Mutating a nanobody against a DUF1652 protein

The target is a DUF1652 domain-containing protein from Pseudomonadaceae.

Target sequence: MKRSEHLTVTDIETVLNNSMRSVRSKCRVEADRTLTVQLNYQDEDFTVVGISRDQYRDVQSLRQLGRHLLEEIEATIIMSAMRNNTSLRAKAQAH

Starting nanobody, numbered sequentially along its chain: QVQLQESGGGLVEAGGSLRLSCLGSGLFSSYNVIGWFRQAPGKEREFVASIAGRYSITNYADSVKGRFTISRDNAKNTVYLQMSSLKPEDTAVYYCAGFSVTRPAVWGQGTQVTVSS

Co-folded model of the target and the binder:
């Protein structure tokens, strides 16, 4: 039976920051063993709570977490800036 | 190729509530974020709210914060927009949209919301 991983909060932050170069992250393991990640991307702040231990227990899981967080943050920011089909019109229309 | 279907629009009195639904097969396997936009007559389409597919990062336009709530049901491939404390200025066609960094956005056909005073 496997014991807990030996990653410190500093280790977790290091792996996430290396996985998300455009995002600064700060982490805290909560009393219930969930991970909370505070993310800053292009002066926008996001907080993700309730990340289960399976998602941060080792380096491989952390790299996947970082990749997925970055994708969601980038998409969230881009969507909030979209207007009147601007991206679809730009793609479909060449001048 | 994903098609989005909005439903739940209608006529409602000011102060009332309405829940919009956005159904799309493969919605969260194909797109990182699903959102709602609206377009009132004579105005440009504007962002309302979005929810990310894996970690549920939410985002709201200032004009709807505290009144609208976006949520999802992964088992049903559906995203909801719960609208409360509706005002006449919320009158618009509401569009569901899906987006990811690697794909062009996809849009639904829209559902009309009319808030009477």
């Amino acid at each position: 039976m496997k014991r807990s991983e030996h990653l410190t909060v500093t280790d977790i932050e290091t792996v996430l920051n290396n996985s998300m170069r455009s995002v600064r992250s700060k982490c805290r393991v909560e009393a219930d063993r969930t991970l909370t990640v505070q993310l800053n991307y292009q002066d926008e702040d996001f907080t993700v709570v309730g990340i289960s231990r399976d998602q941060y227990r080792d380096v491989q899981s952390l790299r996947q977490l970082g990749r997925h967080l970055l994708e969601e943050i980038e998409a969230t920011i881009i969507m909030s800036a979209m207007r009147n089909n601007t991206s679809l019109r730009a793609k479909a229309q060449a001048h | 190729q994903v098609q989005l279907q909005e439903s739940g629009g209608g006529l409602v009195e000011a102060g009332g509530s309405l829940r919009l639904s956005c159904l799309g097969s493969g919605l969260f396997s194909s797109y990182n974020v699903i959102g709602w936009f609206r377009q009132a007559p004579g105005k440009e389409r504007e962002f309302v709210a979005s929810i990310a597919g894996r970690y549920s990062i939410t985002n709201y336009a200032d004009s709807v914060k505290g009144r609208f709530t976006i949520s999802r049901d992964n088992a049903k491939n559906t995203v909801y927009l719960q609208m409360s404390s509706l005002k006449p200025e919320d009158t618009a066609v509401y569009y569901c949209a899906g987006f990811s960094v690697t794909r062009p956005a996809v849009w639904g056909q829209g559902t009309q919301v009319t808030v009477s005073s």

All structures and binding outcomes here are computed predictions, not measurements.

The R54->E mutant's affinity probably sinks below that of the running best, which is the starting nanobody. In CDR2, R54 rests against target H68 and hydrogen-bonds through its backbone to target E72. Glutamate keeps the bond but loses H68, and may also be repelled by the acidic E72.

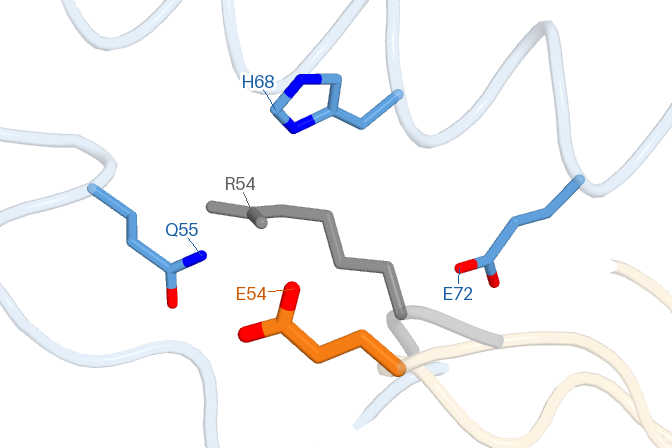
R54->E near target Q55, H68 and E72, with the old side chain gray, the new one orange and target residues blue. Throughout, dashed lines are the polar contacts of just the one model drawn; the description keeps to bonds found in a majority of the models.

For S56->Y, predicted binding is on par with the running best, so serine stays. Either residue only grazes target E72, which suggests that a large ring has little to grip at this CDR2 position.

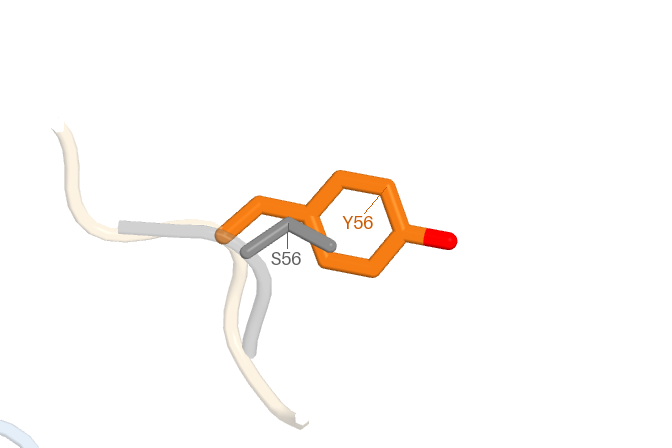
S56->Y, with no target residue near enough to be drawn.

With I57->M, the modelled association seems to deteriorate. Methionine keeps this CDR2 residue's packing against target F46, V48 and E72 and also reaches I73. Elsewhere, binder F99 loses target A75, so the local gain may carry a distant cost.

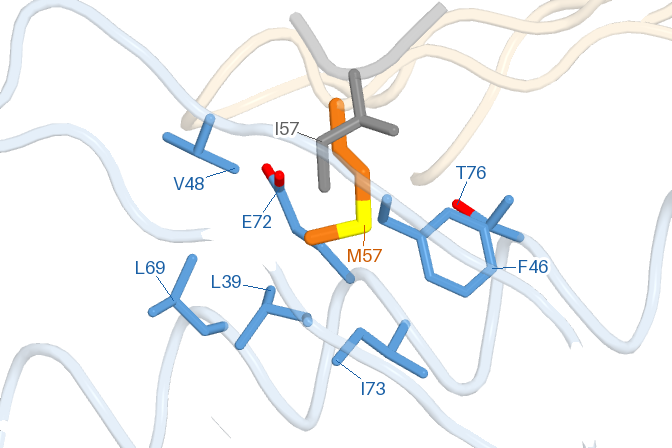
I57->M among target F46, V48, E72 and I73.

The affinity of V33->T + R54->G + S56->V + I57->T probably falls far below the running best. The mutant cannot be placed reliably on the target. Threonine adds polarity where CDR1's V33 met target A75 and M79 and where binder I57 met target F46 and V48, but no single mutation can be blamed.

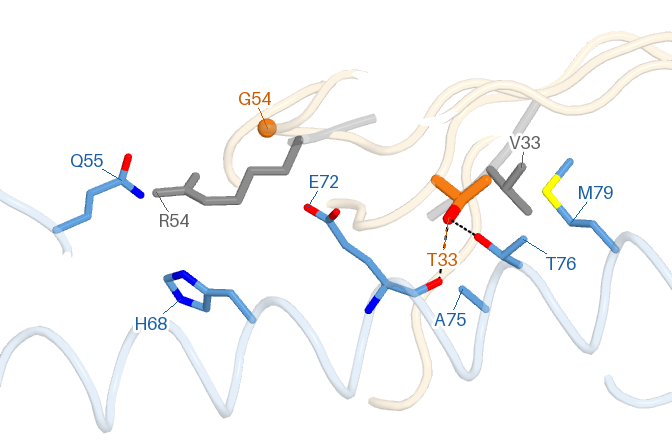
V33->T and R54->G near target H68, E72, A75 and M79.

For I34->D + G35->R + S56->P + N59->S, computed binding is far weaker than that of the running best. No dependable complex emerges. Charges enter CDR1 beside the hydrophobic target M79, proline constrains CDR2, and the side chain lying on target T76 shortens. Any of these could contribute.

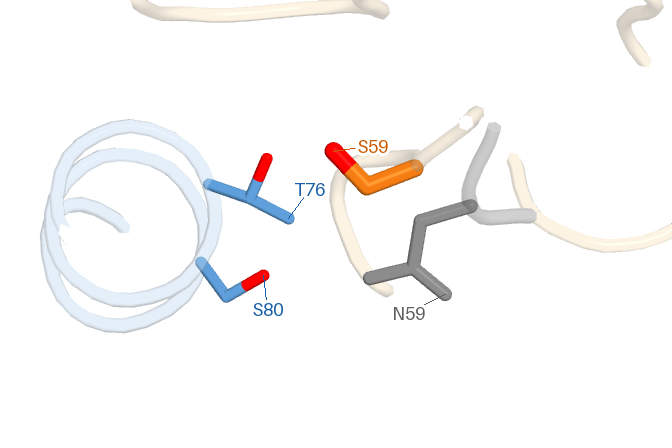
N59->S near target T76 and S80.

With I57->L, the predicted association seems to worsen. Leucine still meets target F46 and V48, and trades E72 for I73 and T76. The contacts do not explain the decline, although isoleucine's branching may fit this version of the loop better than leucine or methionine does.

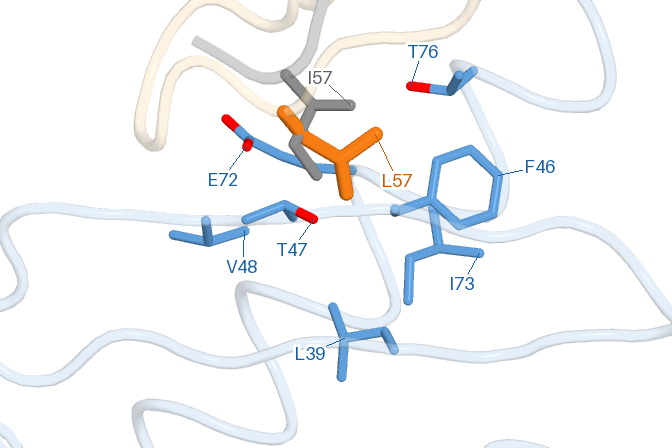
I57->L among target F46, V48, E72, I73 and T76.

The R54->I mutant's affinity probably drops below the running best. As with glutamate, the backbone bond to target E72 survives and the packing on target H68 disappears. Isoleucine is neutral, so charge repulsion alone cannot account for both results.

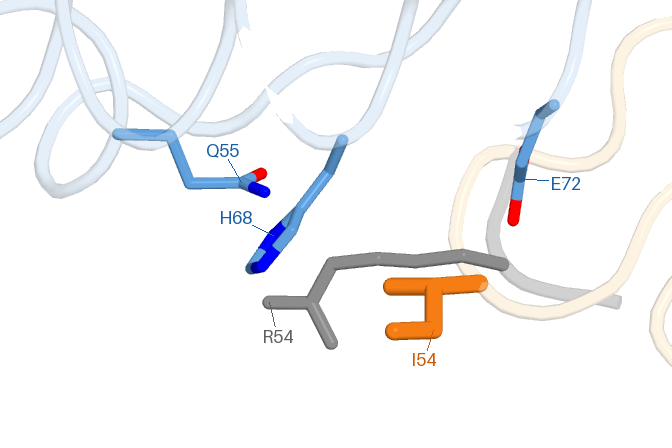
R54->I near target Q55, H68 and E72.

For G98->R, predicted binding is weaker than that of the running best. This CDR3 glycine lightly brushes target M79, whereas arginine finds no lasting partner. Neighbouring binder F99 shifts from target A75 to M79, suggesting that the added bulk disturbs the loop.

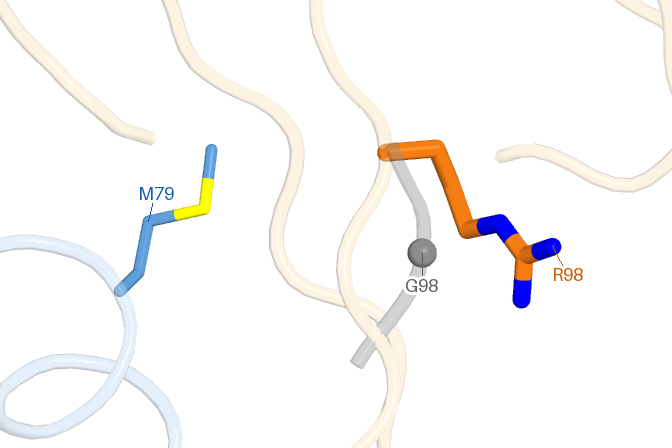
G98->R beside target M79.

With R54->S, the modelled association seems to deteriorate. Serine keeps the backbone bond to target E72 and adds a side-chain hydrogen bond to it, but loses target H68. The new bond apparently cannot replace arginine's reach or positive charge.

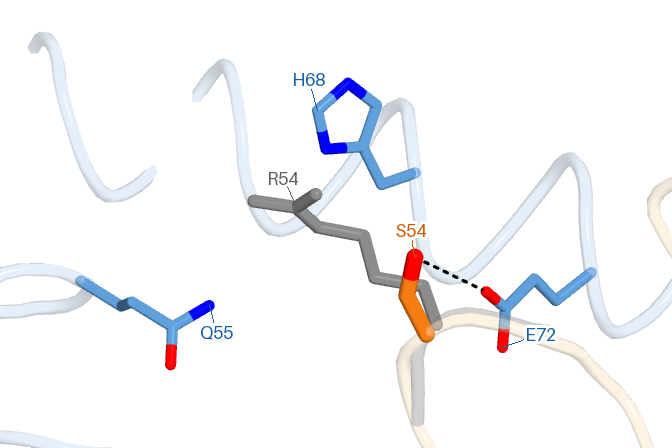
R54->S near target Q55, H68 and E72.

The affinity of S50->R + I57->T + N59->S + F99->Y probably sinks far below the running best. Its binding geometry is uncertain, so the causes are guesses. Arginine may crowd CDR2 against target T76 and M79, threonine offers target F46 and V48 less hydrophobic surface, and tyrosine adds a hydroxyl to the CDR3 ring that covered target A75, I78 and M82.

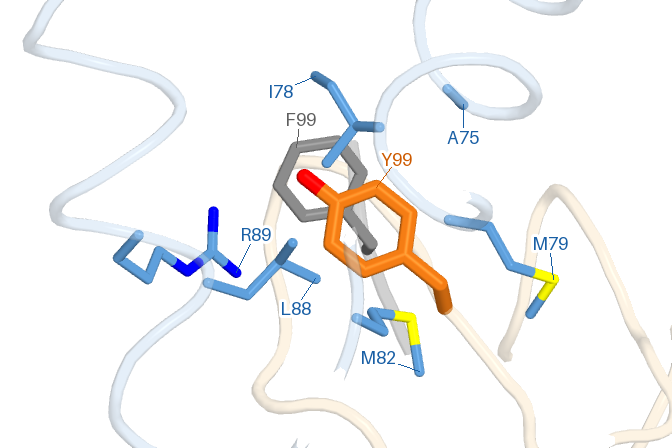
F99->Y near target A75, I78, M79 and M82.

For V33->I, computed binding is far weaker than that of the running best. Valine sits against A75 and M79 on a target helix, while the isoleucine mutant has no trustworthy placement. Such a large effect from one extra carbon suggests a very tight fit.

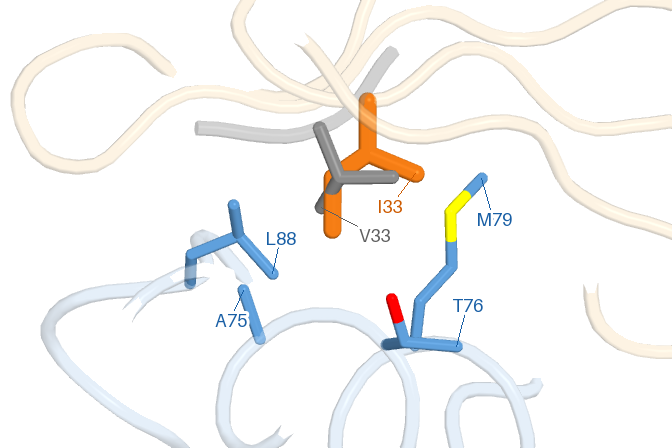
V33->I near target A75, T76 and M79.

With N32->Q, the predicted association seems to improve, and this mutant becomes the running best. In CDR1, asparagine only skims target E72 and A75, whereas the longer glutamine settles against A75. Binder R54 also gains packing on target E72, and binder F99 on target M79, so the benefit may be shared across the loops.

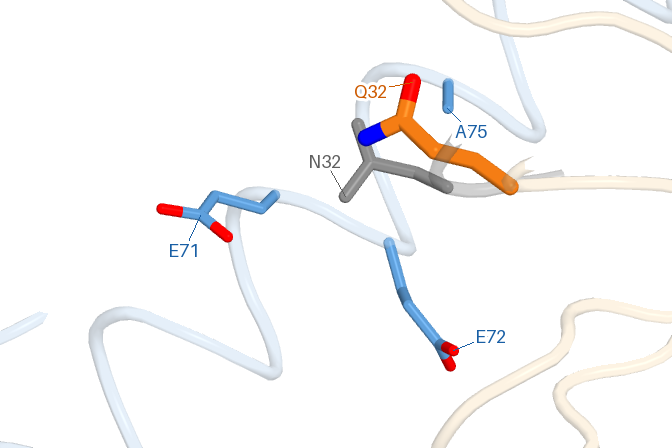
N32->Q near target E71, E72 and A75.

The Y55->H mutant's affinity probably stays level with the running best, so the mutation is not kept. In CDR2, tyrosine lies against target V48, L65, H68, L69 and E72 and hydrogen-bonds to target Q55. Histidine gives up H68 but adds a side-chain bond to E72. Binder V101 and A105 gain packing, while binder G53 loses its backbone bond to E72 and binder F99 leaves target M79. These changes may roughly cancel.

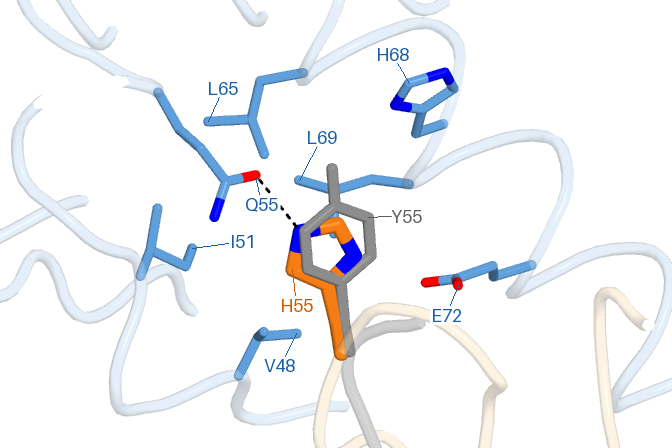
Y55->H among target V48, Q55, L65, H68, L69 and E72.

For A52->T + I57->M + R103->G + A105->S, predicted binding is stronger than that of the running best, and all four mutations are carried forward with Q32. In CDR2, threonine retains alanine's packing on target E72 and adds a hydrogen bond, while methionine extends beyond target F46 and V48 to L69, E72 and I73. In CDR3, position 105 goes from grazing target M82 to resting on target L88, and position 103 has no stable contact before or after. Methionine was unfavorable alone in the starting nanobody, so either its new surroundings suit it or the other mutations outweigh its cost.

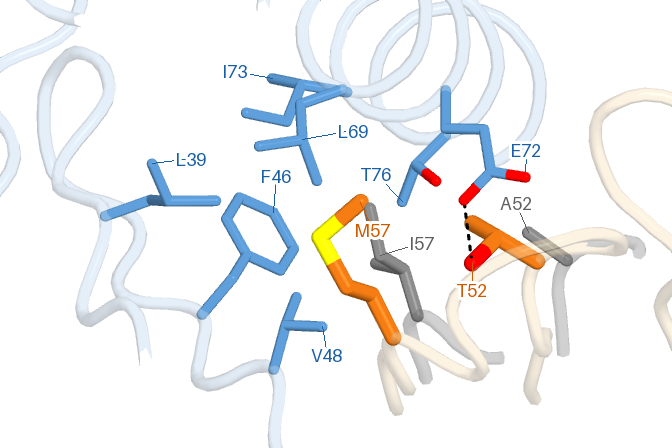
I57->M and A52->T near target F46, V48, L69, E72 and I73.

With Y55->H on this new background, the modelled association seems to improve, giving a new running best. Histidine again hydrogen-bonds to target Q55 and E72, this time keeping H68 and releasing V48. Further along CDR2, T58 gains a backbone-to-backbone bond with target T47, and binder N59 bonds to the backbone of target D45 and leans on F46. This pairing with a target strand may outweigh the losses, which include binder F47's contact with target M79 and binder R54's backbone bond. A neutral mutation can thus be worth retesting after its neighbours change.

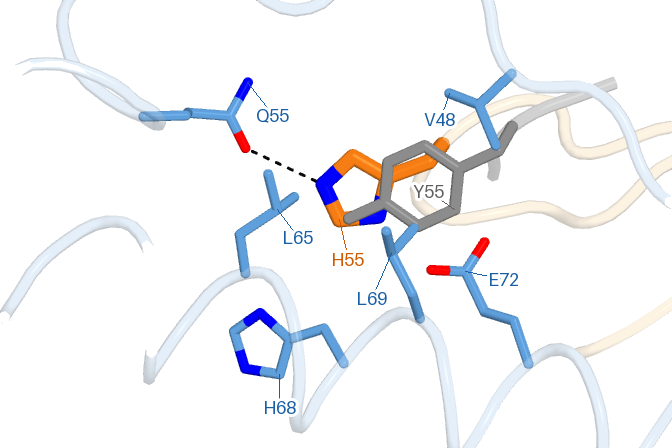
Y55->H near target Q55, L65, H68, L69 and E72.

The R54->I mutant's affinity probably falls far below the running best. Arginine now packs against target H68 and E72, whereas isoleucine makes only a backbone bond to E72. Some packing returns elsewhere, but binder H55 loses H68, and the strand bonds of binder T58 and N59 vanish. Arginine may therefore help position the whole loop.

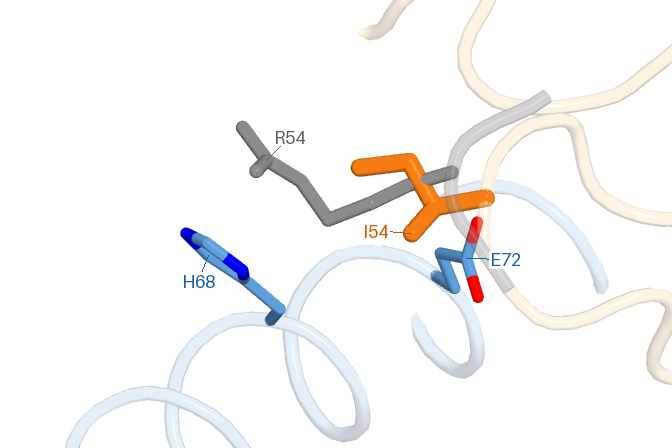
R54->I beside target H68 and E72.

For Q32->E + V33->F + R54->E + H55->E, computed binding is far weaker than that of the running best. No reliable complex is available to inspect. Plausibly, the glutamates are repelled around target E72 and phenylalanine overfills the space by target A75 and M79.

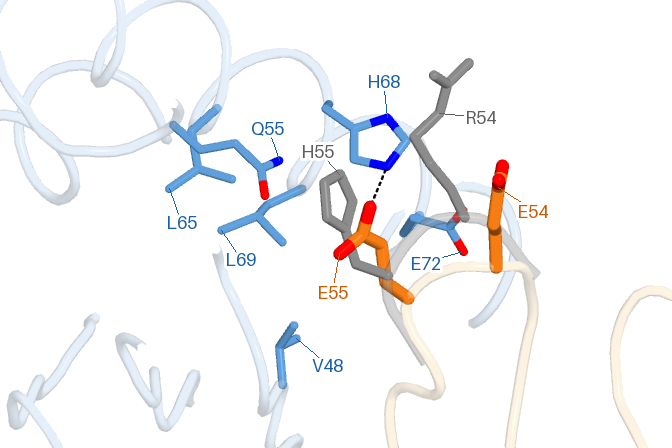
H55->E and R54->E near target Q55, L65, H68 and E72.

With G35->K, the predicted association seems to deteriorate sharply. Glycine makes only glancing contact with target M79, while lysine hydrogen-bonds to target S80 and the backbone of T76. The nanobody shifts, however, and its Q32, F37 and F47 lose their packing on target A75, M79 and S80, respectively. Making room for lysine apparently costs more than its bonds return.

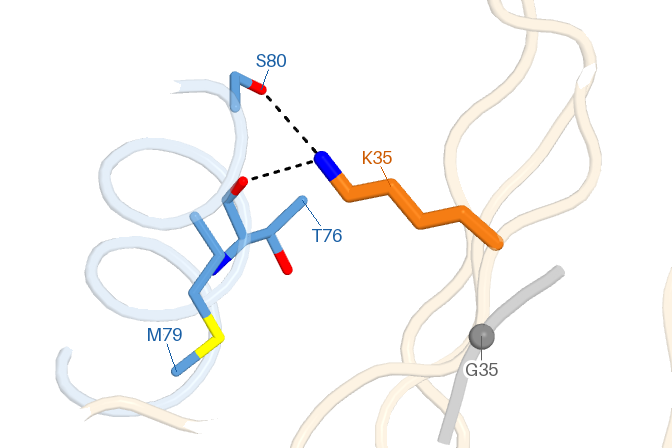
G35->K near target T76, M79 and S80.

The affinity of T52->Q + T58->K + A97->V + S105->Q probably sinks far below the running best. The mutant has no dependable bound arrangement. Larger side chains may disrupt binder T52's bond to target E72, upset the pairing with target T47, or crowd CDR3 near target M79 and M82, but these effects cannot be separated.

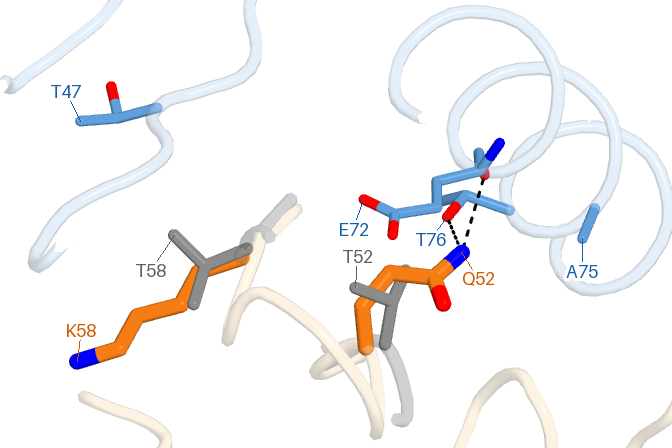
T52->Q and T58->K near target T47, E72, A75 and T76.

The best design overall carries N32->Q + A52->T + Y55->H + I57->M + R103->G + A105->S. Its interface is modelled with confidence, and it is predicted to bind far better than the starting nanobody.

Final sequence: QVQLQESGGGLVEAGGSLRLSCLGSGLFSSYQVIGWFRQAPGKEREFVASITGRHSMTNYADSVKGRFTISRDNAKNTVYLQMSSLKPEDTAVYYCAGFSVTGPSVWGQGTQVTVSS

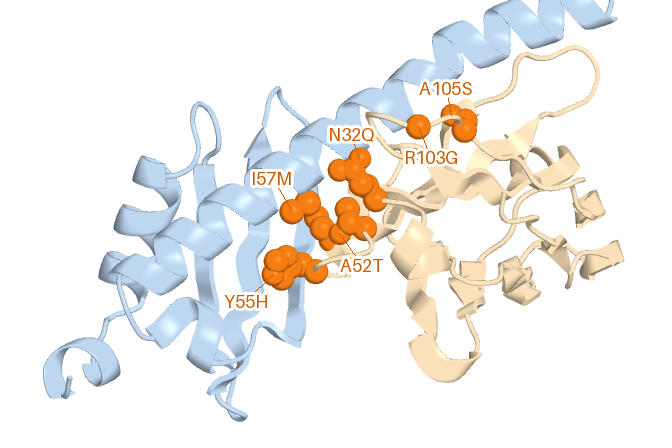
The final complex, with the target pale blue, the binder pale orange and the mutated side chains as orange spheres.

Against this target, the predictions favor a CDR2 that surrounds target E72, with hydrogen-bonding side chains at binder positions 52 and 55 and arginine at 54 reaching target H68. They favor a hydrophobic residue at binder 57 over target F46 and V48, with binder T58 and N59 bonding along the target strand. Histidine at 55 and methionine at 57 are supported only in the company of other mutations.

Along the target helix from A75 to R83, the favored design packs with glutamine at 32, valine at 33 and 101, and phenylalanine at 99 and at framework positions 37 and 47. Binder K65 adds a salt bridge to target D45, although the framework contacts were never tested by mutation. The predictions argue against replacing binder R54 or enlarging binder positions 33, 35 and 98 near target M79, even when the new side chain offers an extra hydrogen bond.